# Designing a minibinder against the yippee-like protein

The target was Protein yippee-like, from Pentapetalae.

Target sequence: MGSVVNLEGKIYSCKHCRTHLALSEDIISKSFHTVNGKAYLFNKVVNISVGVHEEKMMMTGMYTVADIFCVGCGSIVGWRYETAHEKAQKYKEGKSVLQRIKISGPDGSNYGSDADDA

Starting binder sequence: QYVELNKDQRELYNYILYNGFMVDLDEARKDEEKFYKMLDKNMRKLAQQEKRKSKKFKKFSQKELNKILEKVKEAFFLKVEKLLKEDEKEKALQ

Predicted complex (target, then binder):
Amino acid sequence: MGSVVNLEGKIYSCKHCRTHLALSEDIISKSFHTVNGKAYLFNKVVNISVGVHEEKMMMTGMYTVADIFCVGCGSIVGWRYETAHEKAQKYKEGKSVLQRIKISGPDGSNYGSDADDA
Amino acid sequence: QYVELNKDQRELYNYILYNGFMVDLDEARKDEEKFYKMLDKNMRKLAQQEKRKSKKFKKFSQKELNKILEKVKEAFFLKVEKLLKEDEKEKALQ
């Protein structure tokens, strides 16, 4: 039975469907910046499905990553690091990035351009 | 700017600069020298990989490749510096 997990505490949710994705206490870093804006690295995320594993060369080295999708609505919300080739980047393995524009914070704030979320 | 680069050189420049851009500002701040050394190494790997894949880029001499990479590095460092300043400003408002 594939039930949606309900989190308790300070919850980050899918911006589109409000499905719970992660807790503030699981944030490893708020300092990630991507071509799509700010992103947060989480130790753990829930209610996601994992896409195809792809090798990707990034500025910080080679990784194997997979897109992650909200199970509630199918929206892509970020990616998960499967492997990191650089020693300095291995702390990312098994961790997930949520794009700030794709999520709502625990206080109901939205992080995108905010033009659509008045 | 990359005004000094011809069309094909600008194509590789843009690919390297924008493909896979992702920066952890805390990591950059922690050991700036190590962070930039890693970037230089990985930019070179990416450039060599694309050189092997493309007939267009395969013709670049090593001197041309180094010229492109230096300009990418300059642009990237400026972008990271800007992000670091913005991040500091944002934290000060909190």
């Amino acid at each position: 039975m594939g039930s949606v997990v309900n989190l308790e505490g300070k919850i980050y949710s899918c911006k589109h469907c409000r499905t719970h994705l992660a807790l503030s206490e699981d944030i490893i870093s708020k300092s990630f910046h991507t071509v799509n804006g700010k992103a947060y690295l989480f130790n753990k995320v829930v209610n996601i499905s994992v896409g195809v594993h792809e090798e990707k060369m990034m500025m910080t080295g080679m990784y194997t990553v997979a897109d992650i999708f909200c199970v509630g609505c199918g929206s892509i919300v970020g990616w998960r690091y499967e492997t990191a080739h650089e020693k300095a980047q291995k702390y990312k393995e098994g961790k997930s990035v949520l794009q700030r524009i794709k999520i709502s914070g625990p206080d109901g704030s939205n992080y995108g351009s905010d033009a659509d979320d008045a | 700017q990359y005004v000094e680069l011809n069309k094909d050189q600008r194509e590789l420049y843009n690919y390297i600069l924008y493909n896979g851009f992702m920066v952890d500002l805390d990591e950059a701040r922690k050991d700036e020298e190590k962070f930039y050394k890693m970037l230089d190494k990985n930019m070179r790997k990416l450039a060599q990989q694309e050189k092997r894949k493309s007939k267009k880029f395969k013709k670049f001499s090593q001197k041309e490749l180094n010229k492109i990479l230096e300009k990418v590095k300059e642009a990237f460092f400026l972008k990271v510096e800007k992000l670091l300043k913005e991040d500091e400003k944002e934290k000060a408002l909190q």

Nothing here was measured: every structure and every outcome is a computed prediction.

## The binder's strand and its surroundings

Round 1 introduced p.Asn19Glu into the binder's helix 1, with an essentially neutral predicted effect. Asn19 had hydrogen-bonded to the backbone of target Met57. The mutant could not be placed reliably, leaving the fate of that bond unknown. The starting sequence remained the working design.

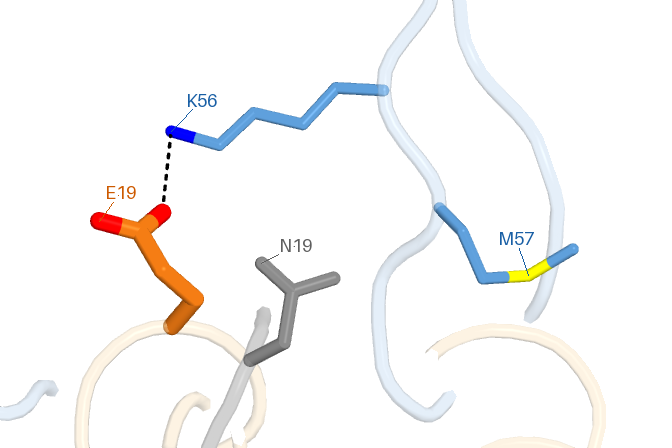
The p.Asn19Glu site beside target Lys56 and Met57, with the old side chain in gray, the new one in orange and target residues in blue. Here and below, any dashes link polar atoms that lie close in one sampled model; the description keeps to bonds found in a majority of the models.

Round 2 combined p.Met22Asn, p.Asp24Pro and p.Leu46Phe, came out behind in the prediction and was dropped. In the strand, Met22 had rested against target Phe32, Thr34 and Trp79, and Asp24 had hydrogen-bonded to target Tyr91. Leu46, in helix 3, had touched target Met57. Proline lacks a backbone NH and may have distorted the strand, but the mutant's geometry was too uncertain to tell.

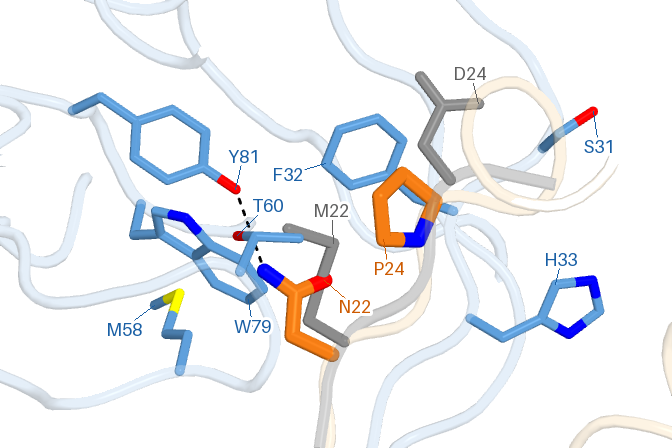
The p.Met22Asn and p.Asp24Pro sites, with target residues including Phe32, Trp79 and Tyr81.

In round 3, p.Val23Ile, p.Phe76Met and p.Leu84Tyr were together computed to be strongly favorable, giving a new working design. Ile23 kept the backbone hydrogen bond to target His33. In helix 5, Met76 touched target Met59 as phenylalanine had, and position 84 still had no steady partner. Elsewhere, binder Phe21, Asp24 and Lys45 gained contacts with target Val35, Ser31 and Met57, respectively. The binder may have settled more closely, though no single mutation could be credited.

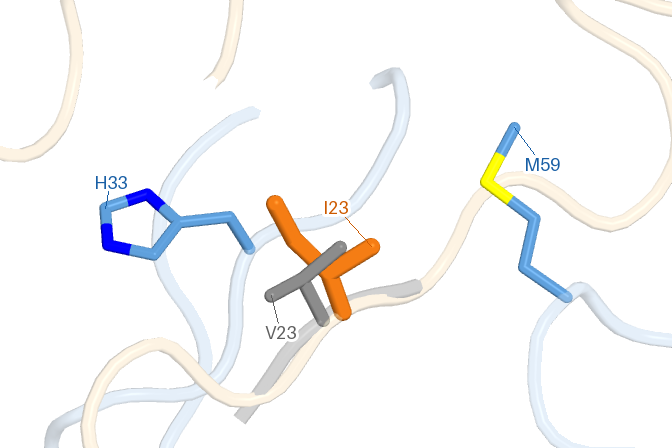
The p.Val23Ile site with target His33 and Met59.

Round 4 paired p.Ile23Val with p.Glu90Leu; the predicted effect was strongly negative, and the pair was discarded. No dependable complex emerged. Valine could still offer the same backbone bond, whereas leucine could not replace the salt bridges from Glu90, in helix 5, to target Lys38 and Arg100. Losing that charge was the likelier cause.

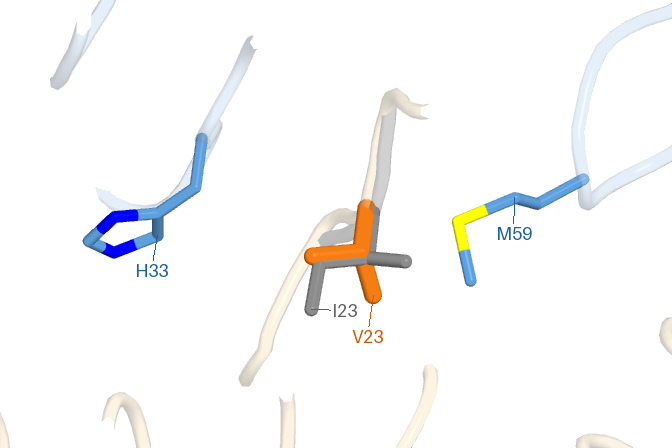
The p.Ile23Val site beside target His33 and Met59.

## The loop, the strand and nearby helices

Round 5, with p.Tyr18Asn, p.Leu25Gln and p.Glu27Arg, came out far behind in the prediction and was set aside. Asn18 only grazed target Val35, against which tyrosine had rested. In helix 2, Gln25 kept the backbone bond to target Ser31 but lost leucine's contact with target His33. Arg27 lay against target Tyr91, giving up the hydrogen bond to target Gln89. Binder Phe21 and Met22 also lost nonpolar contacts, suggesting a broad loosening that new contacts between binder Asp87 and target His33 did not offset.

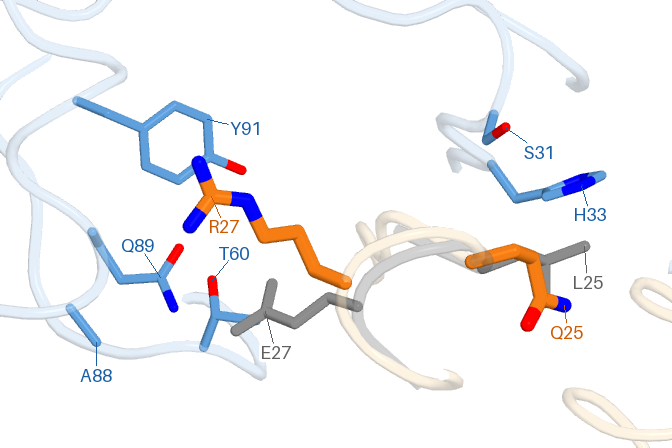
The p.Leu25Gln and p.Glu27Arg sites, with target residues including Ser31, His33, Gln89 and Tyr91.

Round 6 brought p.Met22Tyr, p.Asn42Tyr and p.Lys45Val, which were computed to be highly unfavorable and were not kept. Met22 had touched target Phe32 and Trp79. In helix 3, Asn42 had hydrogen-bonded to the backbone of target Met59, and Lys45 had lain along target Met57. The bulky tyrosines may have crowded the interface, but the model offered no trustworthy arrangement to check.

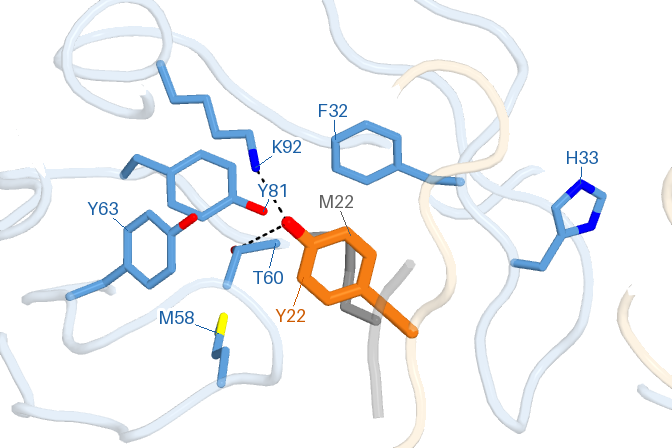
The p.Met22Tyr site, with target residues including Phe32, Thr60, Tyr81 and Lys92.

With p.Gly20His and p.Met22Glu, round 7 came out ahead in the prediction and became the working design. His20, in the loop, retained glycine's backbone bond to target Met59, while adding a hydrogen bond to the backbone of target Met57 and contact with target Met58. Glu22 no longer touched target Trp79, but hydrogen-bonded to target Thr60 and Tyr81 and formed a salt bridge with target Lys92. Those hydroxyls and that positive charge plausibly suited a carboxylate better than methionine. Binder Phe21 also traded side-chain contacts for a backbone bond to target Val35. The shares of the two mutations remained unresolved.

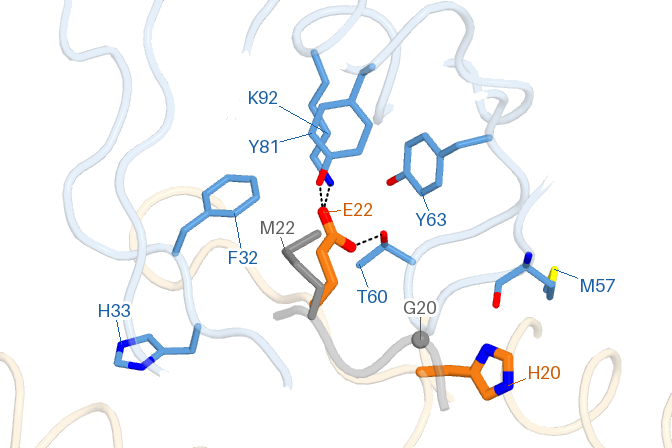
The p.Met22Glu and p.Gly20His sites, with target residues including Met57, Thr60, Tyr81 and Lys92.

## Side chains along the helices

In round 8, p.Leu46Ile alone had a positive predicted effect and joined the working design. Both side chains touched target Met57, so isoleucine's branching nearer the backbone may simply have fitted this greasy surface better. Other contacts shifted too: binder Glu22 moved from target Phe32 toward Thr60, and binder Glu27 regained its hydrogen bond to target Gln89.

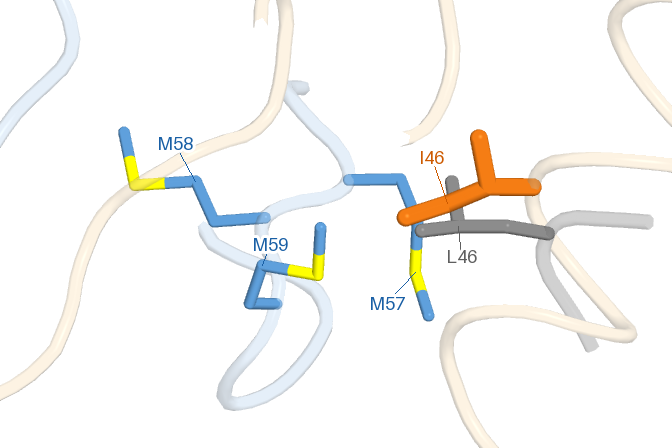
The p.Leu46Ile site with target Met57, Met58 and Met59.

The mutation of round 9, p.Leu83Lys, was computed to be strongly unfavorable and was rejected. From helix 5, leucine had rested against target His33, whereas lysine left that ring and merely brushed target Ser31. The histidine appeared to prefer a substantial nonpolar neighbor.

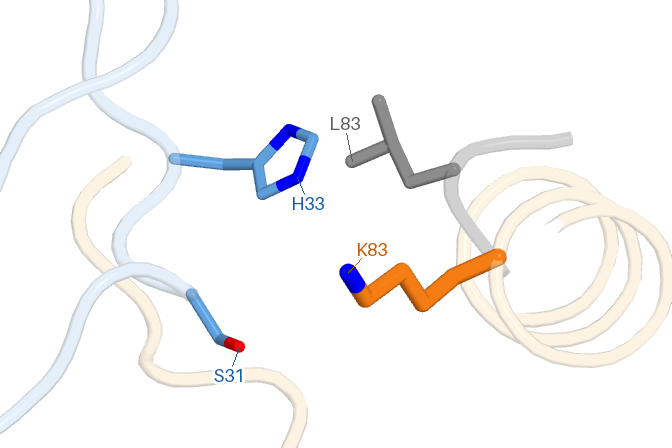
The p.Leu83Lys site with target Ser31 and His33.

Round 10 tested p.Ala28Tyr in helix 2, which came out ahead in the prediction and entered the working design. Neither residue contacted the target steadily, so the benefit was presumably indirect. Binder Ile23 now reached target Met59, and binder Glu27 and Arg29 gained hydrogen bonds to target Tyr91 and Ser31, respectively. The larger ring may have steadied this stretch of the binder.

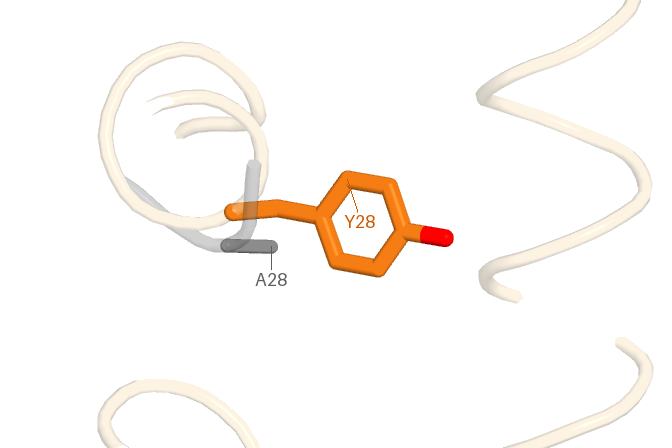
The p.Ala28Tyr site, with no target residue near enough to be drawn.

## Around the target's His33 and Met59

Round 11 tried p.Ile23Val on its own, and the prediction was about level, so Ile23 stayed. Valine preserved the backbone bond to target His33 and the contact with target Met59, although binder Arg29 lost its hydrogen bond. Either branched side chain seemed adequate. This strengthened the suspicion against p.Glu90Leu in round 4, though the background had since changed.

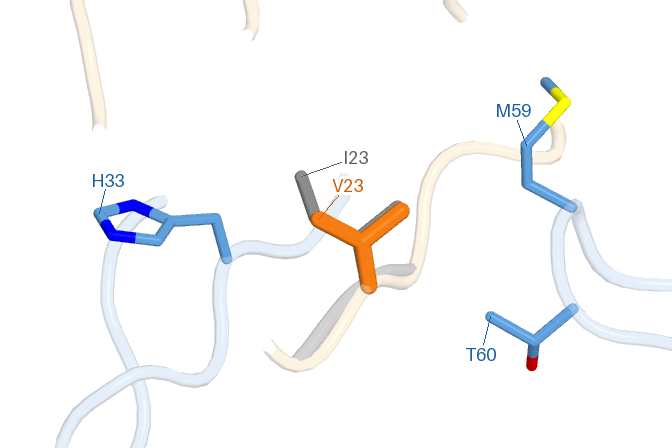
The p.Ile23Val site with target His33, Met59 and Thr60.

Round 12 combined p.Tyr18Leu, p.Ile23Asn and p.Asn42Gln, had a strongly negative predicted effect and was abandoned. Position 18 remained marginal. Polar Asn23 kept the backbone bond but lost contact with target Met59. Gln42 lay against target Met59, Thr60 and Gly61 without asparagine's hydrogen bonds to the target backbone, perhaps because its extra methylene displaced the amide. Either loss could have mattered.

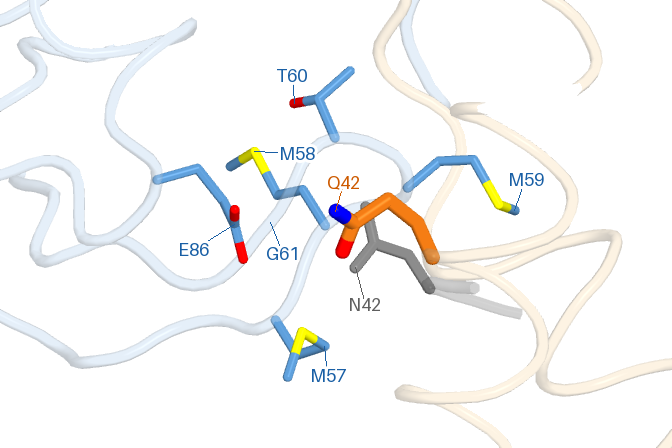
The p.Asn42Gln site, with target residues including Met59, Thr60 and Gly61.

In round 13, p.Glu22Arg, p.Leu25Tyr and p.Gln94Leu together came out far behind in the prediction, leaving the working design unchanged. The mutant's placement was doubtful. Arginine reversed the charge that had paired with target Lys92, and tyrosine added bulk where Leu25 had met target His33; both were plausible liabilities. Terminal Gln94 had only skimmed target Lys30.

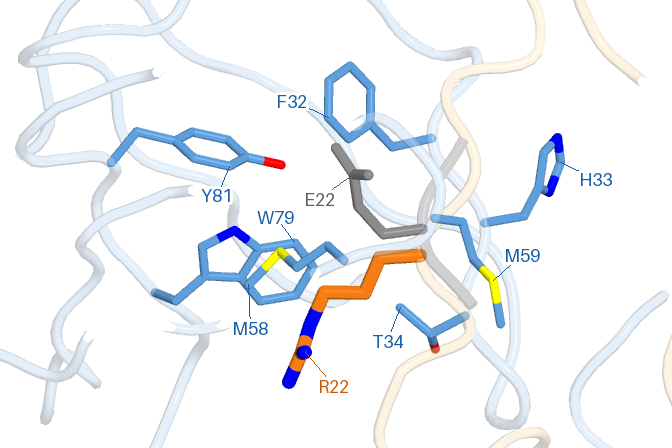
The p.Glu22Arg site, with target residues including Phe32, Met58, Trp79 and Tyr81.

Round 14 introduced p.Phe21Arg and p.Ile46Arg, a pair computed to be highly unfavorable and not retained. Phe21 had touched target His33 and Thr34 and bonded to the backbone of target Val35. Arg21 instead lay by target Met58 and Lys56, bringing like charges together. Arg46 still touched target Met57 but no longer Met59, which also lost contact with binder Met43. Repulsion and poorer nonpolar cover probably both contributed.

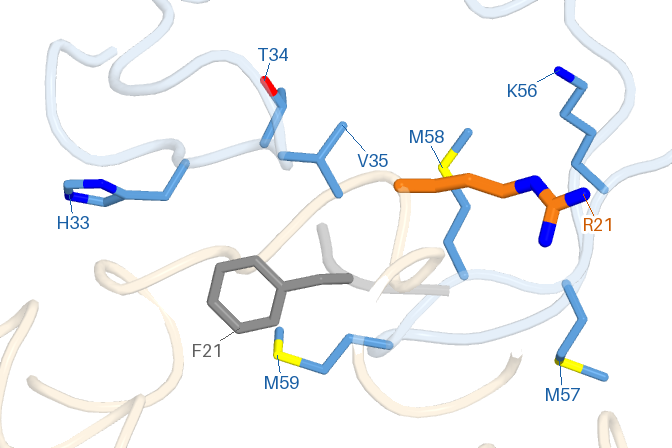
The p.Phe21Arg site, with target residues including His33, Val35, Lys56 and Met58.

For p.Leu83Thr, in round 15, the predicted effect was negative, and leucine stayed. Threonine still touched target His33, but binder Asp87 stopped resting against that ring. The smaller, more polar side chain likely covered the histidine less well, consistent with a milder setback than lysine had caused.

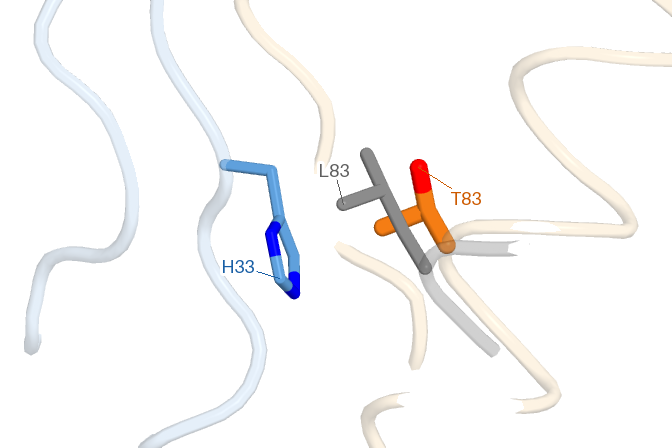
The p.Leu83Thr site with target His33.

Round 16 made p.Tyr18His, which left the prediction practically unchanged and was not adopted. Both rings had only slight contact with target Val35, suggesting that this helix 1 position contributed little to the interface by then.

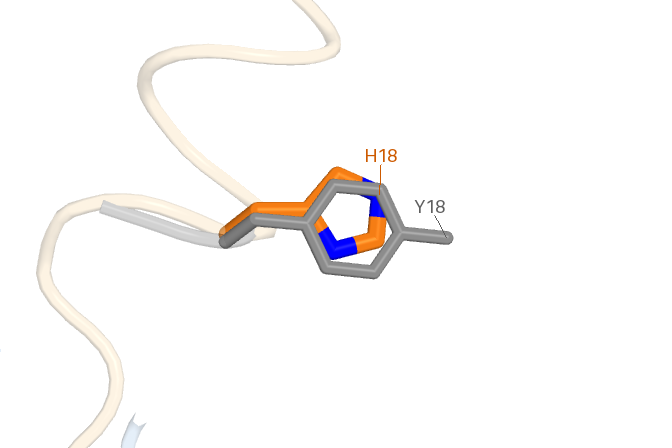
The p.Tyr18His site, with no target residue within drawing range.

## What the target wants from a binder

The best design overall was the working design from round 10, which came out far ahead of the start in the prediction and had a confidently modelled interface. It carried p.Gly20His, p.Met22Glu, p.Val23Ile, p.Ala28Tyr, p.Leu46Ile, p.Phe76Met and p.Leu84Tyr.

Final binder sequence: QYVELNKDQRELYNYILYNHFEIDLDEYRKDEEKFYKMLDKNMRKIAQQEKRKSKKFKKFSQKELNKILEKVKEAMFLKVEKLYKEDEKEKALQ

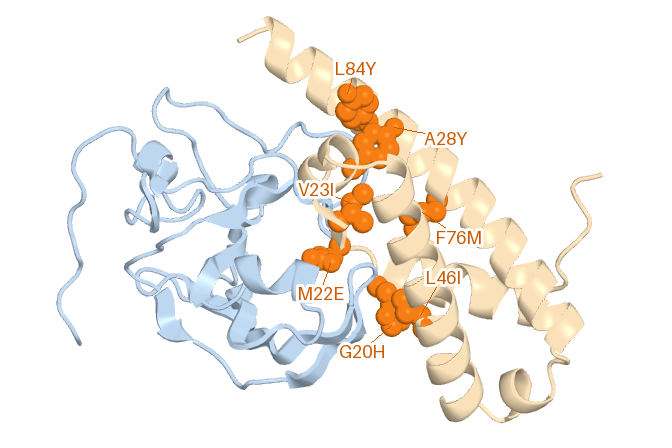
The whole final complex, with the target in pale blue, the binder in pale orange and side chains that differ from the start as orange spheres.

The predictions favored a binder whose backbone at positions 20, 21, 23 and 25 hydrogen-bonded to target Met59, Val35, His33 and Ser31, respectively. Around that scaffold, target Met57 and Met59 called for nonpolar cover, supplied by binder Leu39, Met43, Ile46, Met76 and either isoleucine or valine at 23. Target His33 was well served by binder Phe21, Leu25 and especially Leu83. Binder Tyr28 helped without steady contact of its own.

The favored polar residues, judged from contacts and combined mutations, were binder His20 and Asn42 against the target backbone, Glu22 facing target Thr60, Tyr81 and Lys92, and Glu90 facing target Lys38 and Arg100. Binder Asp24, Asp26 and Glu27 added hydrogen bonds around target Ser29, Ser31, Gln89 and Tyr91.

The predictions argued most directly against lysine or threonine at binder position 83. With less certainty, because these came in combinations, they also disfavored arginine at 21, 22 or 46, proline in the strand, polar residues at 23 or 25, larger side chains at 42 and loss of the negative charge at 90.